User: The target is a TetR family transcriptional regulator C-terminal domain-containing protein from Streptosporangiales: MPVAEVAELAARLVHAELREDRRRTLARYELALEATRRPELRALYDARGRHFRRTAVALLAAAGSNDPERHGDRLVAFAEGLMFYALAGAGAEPGLDDLRTAVRDFLNGVLR

The starting binder is a nanobody: EVQLVESGGGLVQAGGSLRLSCVASGITVEDSNLAWYRQPPGNERDWVATIYERITVYADSVKGRFTVSRDNAKNTLYLQMNSLEPEDTATYYCWDMYNRIWGQGTLVTVSS

Modelled complex:
């Protein structure tokens, strides 16, 4: 899968999390915080986190990464940082073109 | 185990349309990263499209002509191919990116 198409897919997924799926994304962050205090919620939160990581790893492998596990995990962390900064932090909400640029810059950095 | 079975291939005239099906078992199409690839006679497999959740990305050569969709009740992924060209002649494969499982393929022949 071409790197540009990986970037497009990831950018659109993050954009949807900020727009169409905004309420679900906010609920996910609330669950994350509760899971740090309530061990019974930990397995539920981790199951969803595993899904995102598995997808990111598969995308990095498809893009030709030499370390898809590590690069996929970093992609998730990068995307979560962008979303949290926009939704709960001090950041303005990025547009789709801003997300395309950010994800492309990230991928160019890890796929060298 | 995980199994993907493609169908709907055949002979079609240039300008025509076909819909390919990929019936899945052992996975849920709704929750999976699935892709369409194609292998022209005597060539390597080329990426066609990938679907994840509500986001679909397409190779430039098929944009505007091919559409991916799901039927979650039938656990089936579709590829609607319109405005077919002789260059679209290939064996089409469904691929589970996560489990790295290929279907058997279905042959599409586009005559001029």

Where does it sit?

Reply: It lies across the target's helices and N-terminus. All structures and binding effects here are inferred by computation, not observed. Numbering runs sequentially along each chain, without an antibody scheme.

In the binder's CDR2, Y52, I55 and V57 cover a patch around target L9 and L13, while binder R54 pairs with target D21. Framework W47 rests on target M1, P2 and E5, and CDR3 reaches target R54 and A58.

User: What does the binder mutant N33->R/I55->G do?

Reply: The modelled interface deteriorates. In the parent, N33 in CDR1 grazes target T55, and I55 lies against target L9, R12 and L13. The mutant cannot be placed reliably. Glycine's missing side chain or arginine's bulk and charge could be responsible.

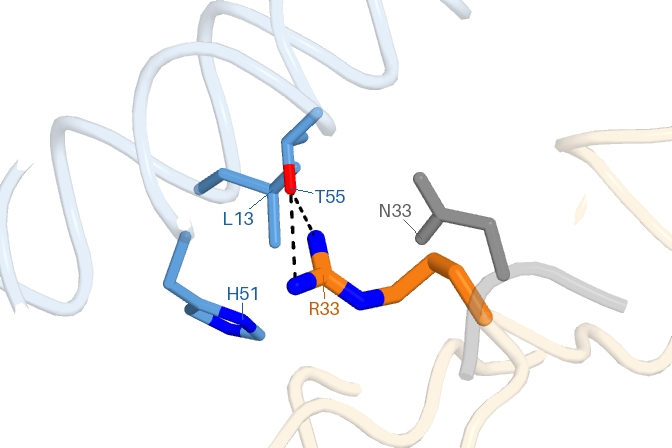
N33->R near target L13, H51 and T55, with the old side chain gray, the new one orange and target residues blue. Here and below, any dashes link polar atoms that lie close in one sampled model; the description keeps to bonds found in a majority of the models.

User: And T50->N/Y98->R?

Reply: This pair is predicted to be damaging. Binder T50 in CDR2 meets target M1, and Y98 in CDR3 leans on target R54. No dependable pose emerges for the mutant, though an arginine beside another arginine may be repelled.

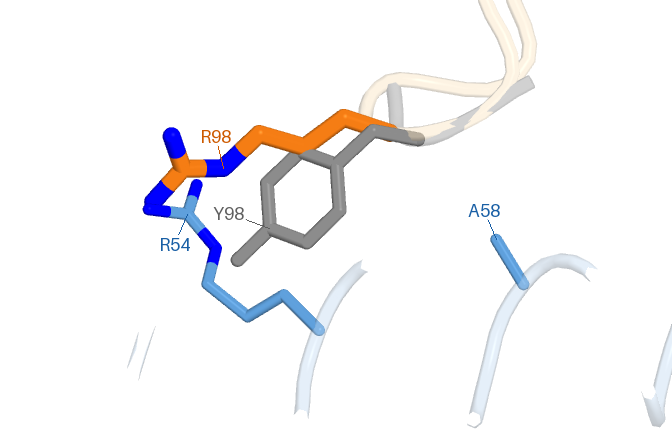
Y98->R laid onto the parent's pose, beside target R54 and A58.

User: What about I55->K/Y58->P?

Reply: The modelled interface deteriorates, leaving the pose uncertain. Lysine would bring charge to the target leucines that I55 covers. Binder Y58 only brushes target E5, but proline could distort its CDR2 strand.

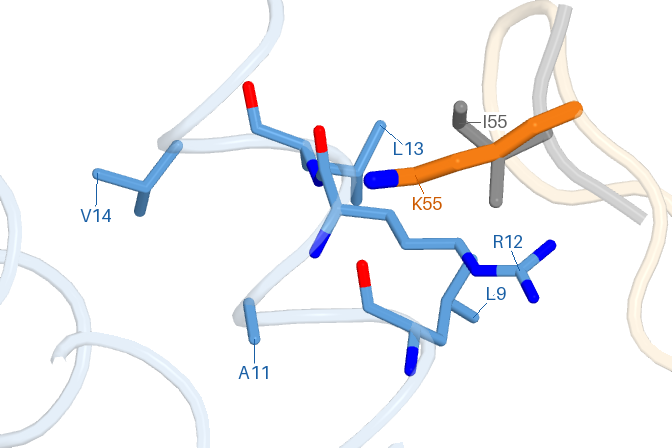
I55->K overlaid on the parent's pose, near target L9, R12 and L13.

User: How does Y58->K/Y98->M fare?

Reply: The modelled interface improves, and this mutant becomes the parent. Binder M98 keeps the tyrosine's contact with target R54 and adds target T55, perhaps because a flexible chain fits the helix more closely. K58, like Y58, hardly reaches target E5. The contacts point toward M98, but this pair alone cannot assign credit.

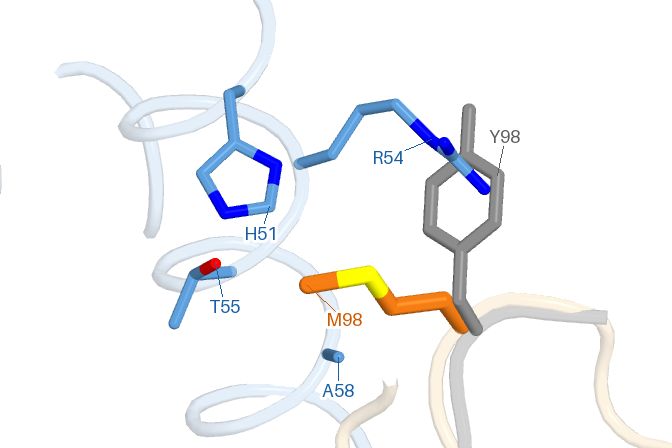
Y98->M beside target H51, R54, T55 and A58.

User: What happens with S32->N/I55->F?

Reply: It is predicted to be advantageous, and both substitutions carry forward. Binder F55 retains target R12 and L13 and trades L9 for A16, suggesting that the broad ring suits this stretch of helix. Position 32 in CDR1 makes no lasting contact either way, although an indirect contribution remains possible.

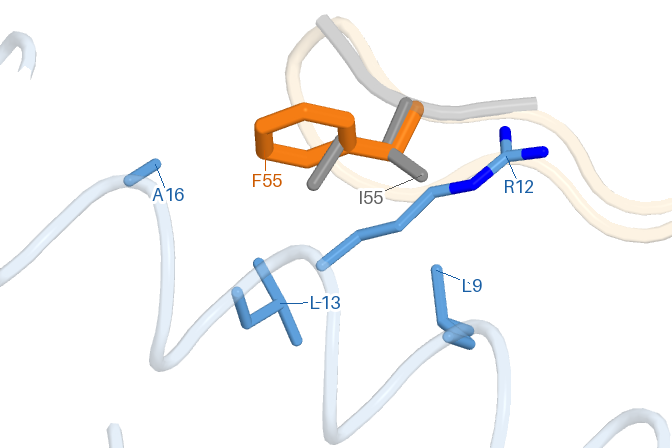
I55->F among target L9, R12, L13 and A16.

User: And T50->I/M97->W?

Reply: The modelled interface deteriorates sharply, with no trustworthy pose. In the parent, T50 touches target M1, and M97 in CDR3 sits near target A58. Tryptophan may be too bulky, or the threonine's small, polar side chain may matter.

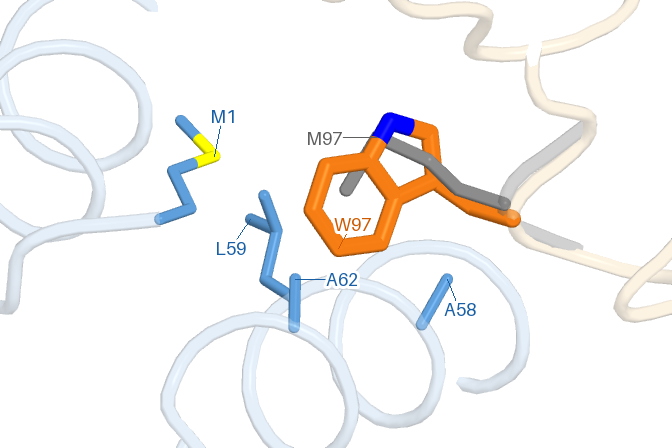
M97->W laid onto the parent's pose, near target M1, A58, L59 and A62.

User: What does F55->D do alone?

Reply: It is predicted to be severely damaging. The parent's ring covers target R12, L13 and A16, whereas the mutant has no clear placement. Aspartate could in principle pair with that arginine, but losing nonpolar coverage apparently matters more.

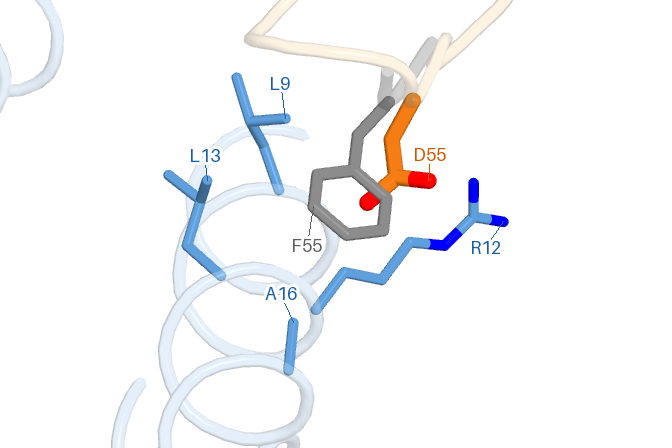
F55->D overlaid on the parent's pose, with target L9, R12, L13 and A16.

User: What about D31->S/T50->L?

Reply: The modelled interface deteriorates greatly, and the pose is unresolved. The parent's D31 in CDR1 only skims target H51, while T50 contacts target M1. Asparagine, isoleucine and leucine at binder position 50 all accompany losses, which suggests a preference for threonine, though each comes with another substitution.

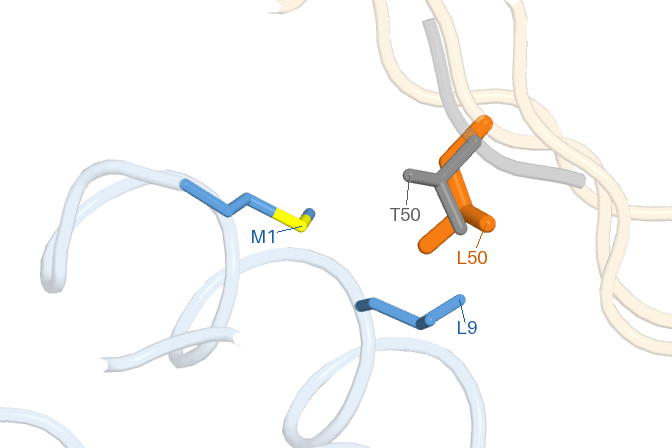
T50->L beside target M1 and L9.

User: How about N33->M?

Reply: The modelled interface improves greatly, making this the new parent. Binder N33 only grazes target L9, T55 and L59, whereas methionine settles against both leucines. A longer, nonpolar chain probably fills the hydrophobic space between them. The gain comes even though binder M97 loosens from target A58.

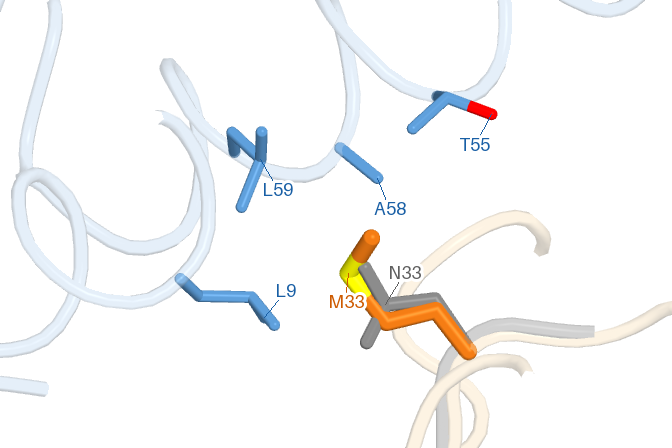
N33->M among target L9, T55, A58 and L59.

User: And F55->Q/M97->K?

Reply: This is predicted to be strongly damaging. Binder Q55 keeps target R12 and L13 but exchanges A16 for L9, and K97 sits closer to target A62 than methionine does. Binder M33 also gains target A58, and binder E53 gains target L13. The contacts alone do not explain the loss; placing polar groups against nonpolar surface may.

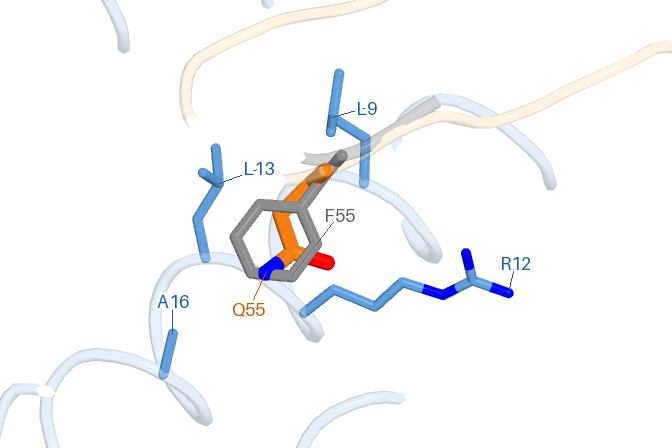
F55->Q with target L9, R12, L13 and A16.

User: What does M97->L do?

Reply: It is predicted to be tolerated, with no gain, so the parent stays. Methionine lightly touches target M1, A58 and A62, and leucine brushes just the two alanines. Either nonpolar chain seems adequate at this margin.

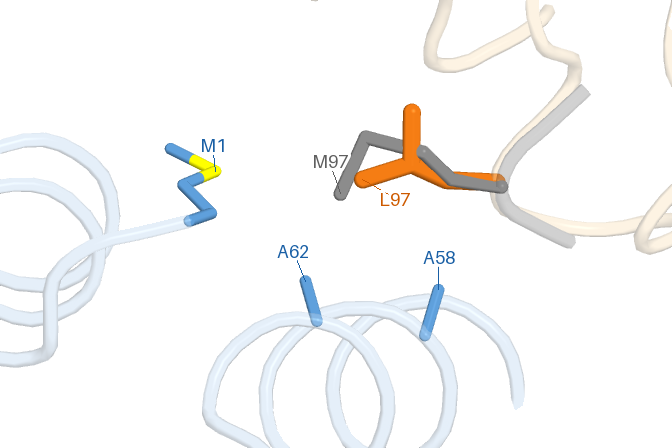
M97->L near target M1, A58 and A62.

User: And K58->Y/M97->L together?

Reply: The modelled interface holds about level, and neither is kept. Binder L97 again skims the target alanines, and position 58 stays marginal to target E5, while binder V57 loses target L9. Since restoring tyrosine matters so little, Y98->M probably drives the earlier paired gain.

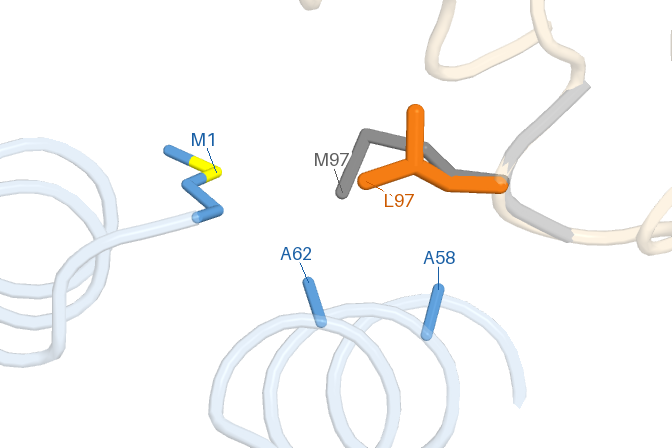
M97->L in the double mutant, beside target M1, A58 and A62.

User: What about T28->D/K58->Y?

Reply: The pair is predicted to be tolerated but does not replace the parent. Position 28 in CDR1 has no stable target contact before or after, and position 58 still grazes target E5. Framework K63 gains a salt bridge to that glutamate without evident benefit.

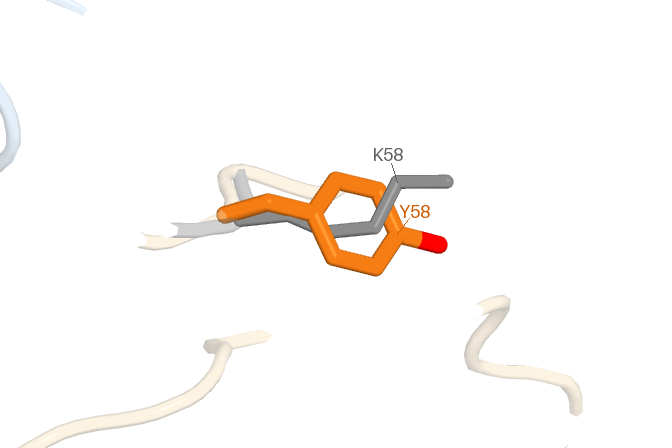
K58->Y, with no target residue close enough to be drawn.

User: How does D31->S/Y52->D fare?

Reply: The modelled interface deteriorates. Binder Y52 presses against target L13 and T55 and hydrogen-bonds to target H51 and T55; aspartate merely brushes target L9 and L13. Binder position 31 skims target H51 either way, so the lost tyrosine is the likelier cause. New contacts from binder F55 to target L9 and binder M97 to target A58 do not compensate.

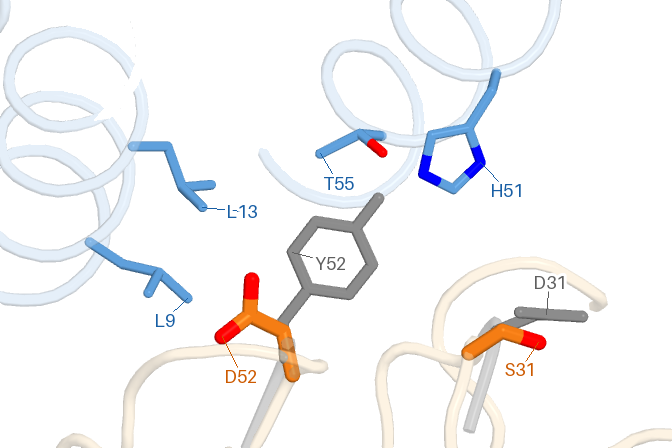
D31->S/Y52->D with target L9, L13, H51 and T55.

User: And M33->Y/R54->N?

Reply: It is predicted to be highly damaging, with no reliable pose. Tyrosine may crowd the space that binder M33 fills at target L9 and L59. Asparagine also removes the charge behind binder R54's salt bridges to target E20 and D21. These effects cannot be separated.

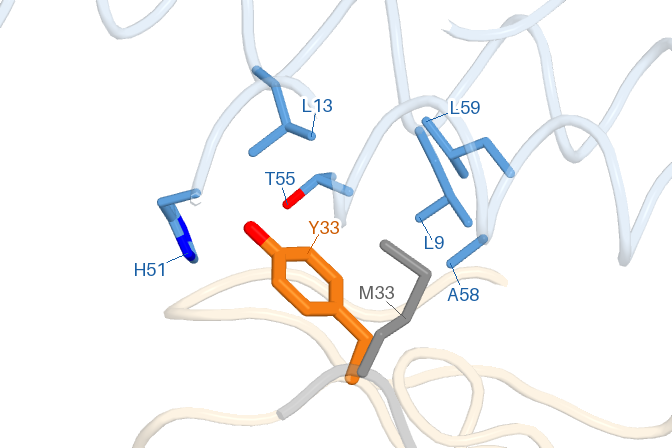
M33->Y among target L9, L13, T55 and L59.

User: What happens with F55->L/K58->P?

Reply: The modelled interface deteriorates. Binder L55 contacts target L9, R12 and L13, like the starting isoleucine, and gives up A16. P58 loses the faint touch on target E5, and binder V57 leaves target E8. The smaller side chain or a strained backbone could each contribute.

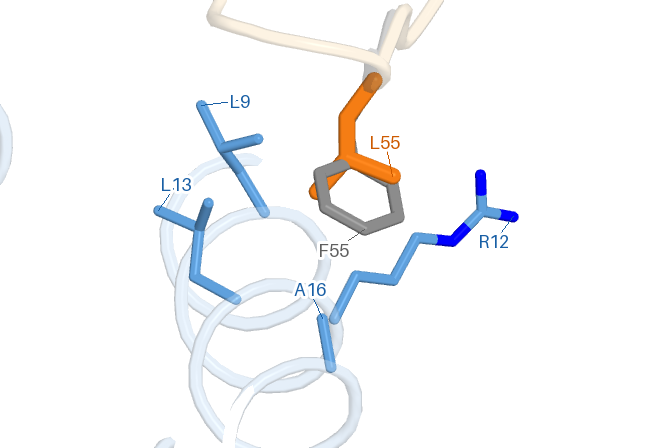
F55->L beside target L9, R12, L13 and A16.

User: What about Y52->G?

Reply: The modelled interface deteriorates steeply. Glycine keeps none of the tyrosine's contacts with target L13, H51 and T55, and the binder shifts. Its M33 gains target T55 and A58 and its T50 gains target L9, but its W47 loses target M1, P2 and E5. The tyrosine therefore appears to help orient the whole nanobody.

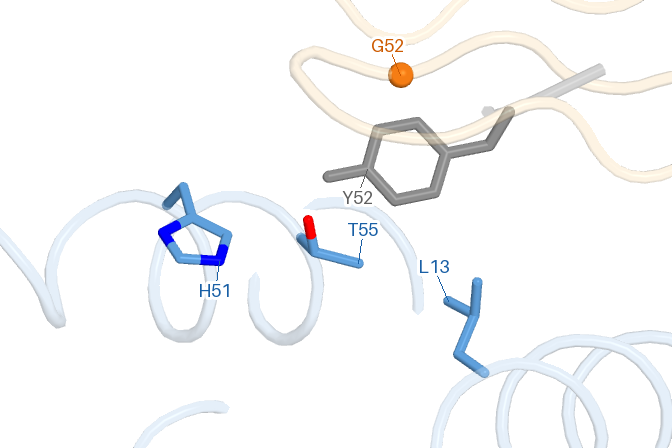
Y52->G near target L13, H51 and T55.

User: And F55->R?

Reply: This substitution is predicted to be very damaging. Arginine stays against target R12 and forms a salt bridge with target E20, but gives up the ring's packing with L13 and A16. Binder R54 also loses its bridge to target D21. The new ion pair seems a poor trade for hydrophobic contact.

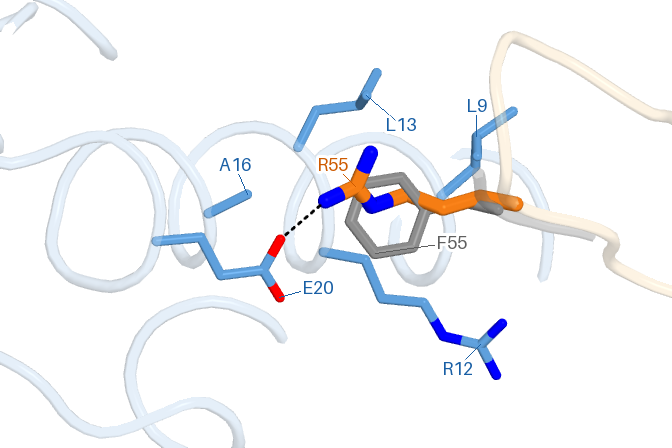
F55->R with target R12, L13, A16 and E20.

User: What does N99->E do?

Reply: The modelled interface is essentially unchanged, and the parent remains. N99 in CDR3 scarcely reaches target R54, while glutamate forms a salt bridge with it, and binder M33 gains target A58. The cost of drawing charges out of water may cancel their attraction.

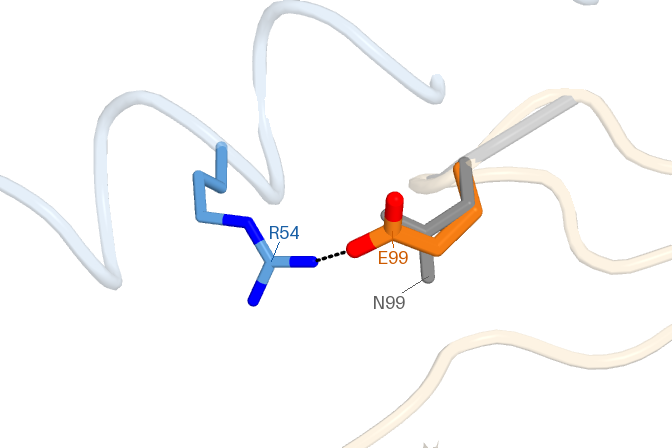
N99->E beside target R54.

User: Which design is best overall?

Reply: The one carrying S32->N/N33->M/I55->F/Y58->K/Y98->M, whose confidently modelled interface improves greatly on the start: EVQLVESGGGLVQAGGSLRLSCVASGITVEDNMLAWYRQPPGNERDWVATIYERFTVKADSVKGRFTVSRDNAKNTLYLQMNSLEPEDTATYYCWDMMNRIWGQGTLVTVSS

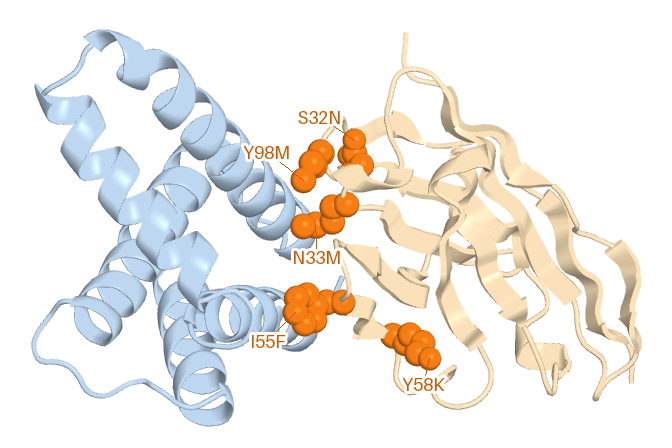
The whole final complex, with the target pale blue, the binder pale orange and side chains that differ from the start as orange spheres.

User: What does this target want from a binder?

Reply: The predictions favor nonpolar coverage of its helical leucines. Binder position 33 does best with methionine against target L9 and L59, the clearest single gain. Binder position 52 calls for tyrosine, combining packing with hydrogen bonds to target H51 and T55. Binder position 55 prefers phenylalanine over target R12, L13 and A16, and methionine at 98 probably suits target R54 and T55.

Around that core, the favored binder keeps W47 and T50 at the target's N-terminus, V57 on target E8 and L9, a backbone hydrogen bond from T56 to target R12, and its own R54 paired with target E20 and D21. None of these is tested alone.

The predictions argue against charge at binder position 55 and against removing the ring at 52. Less certainly, since the evidence comes from pairs, they disfavor replacing T50, proline at 58, arginine or tyrosine at 33, and tryptophan or lysine at 97. Extra salt bridges at the rim bring no predicted gain.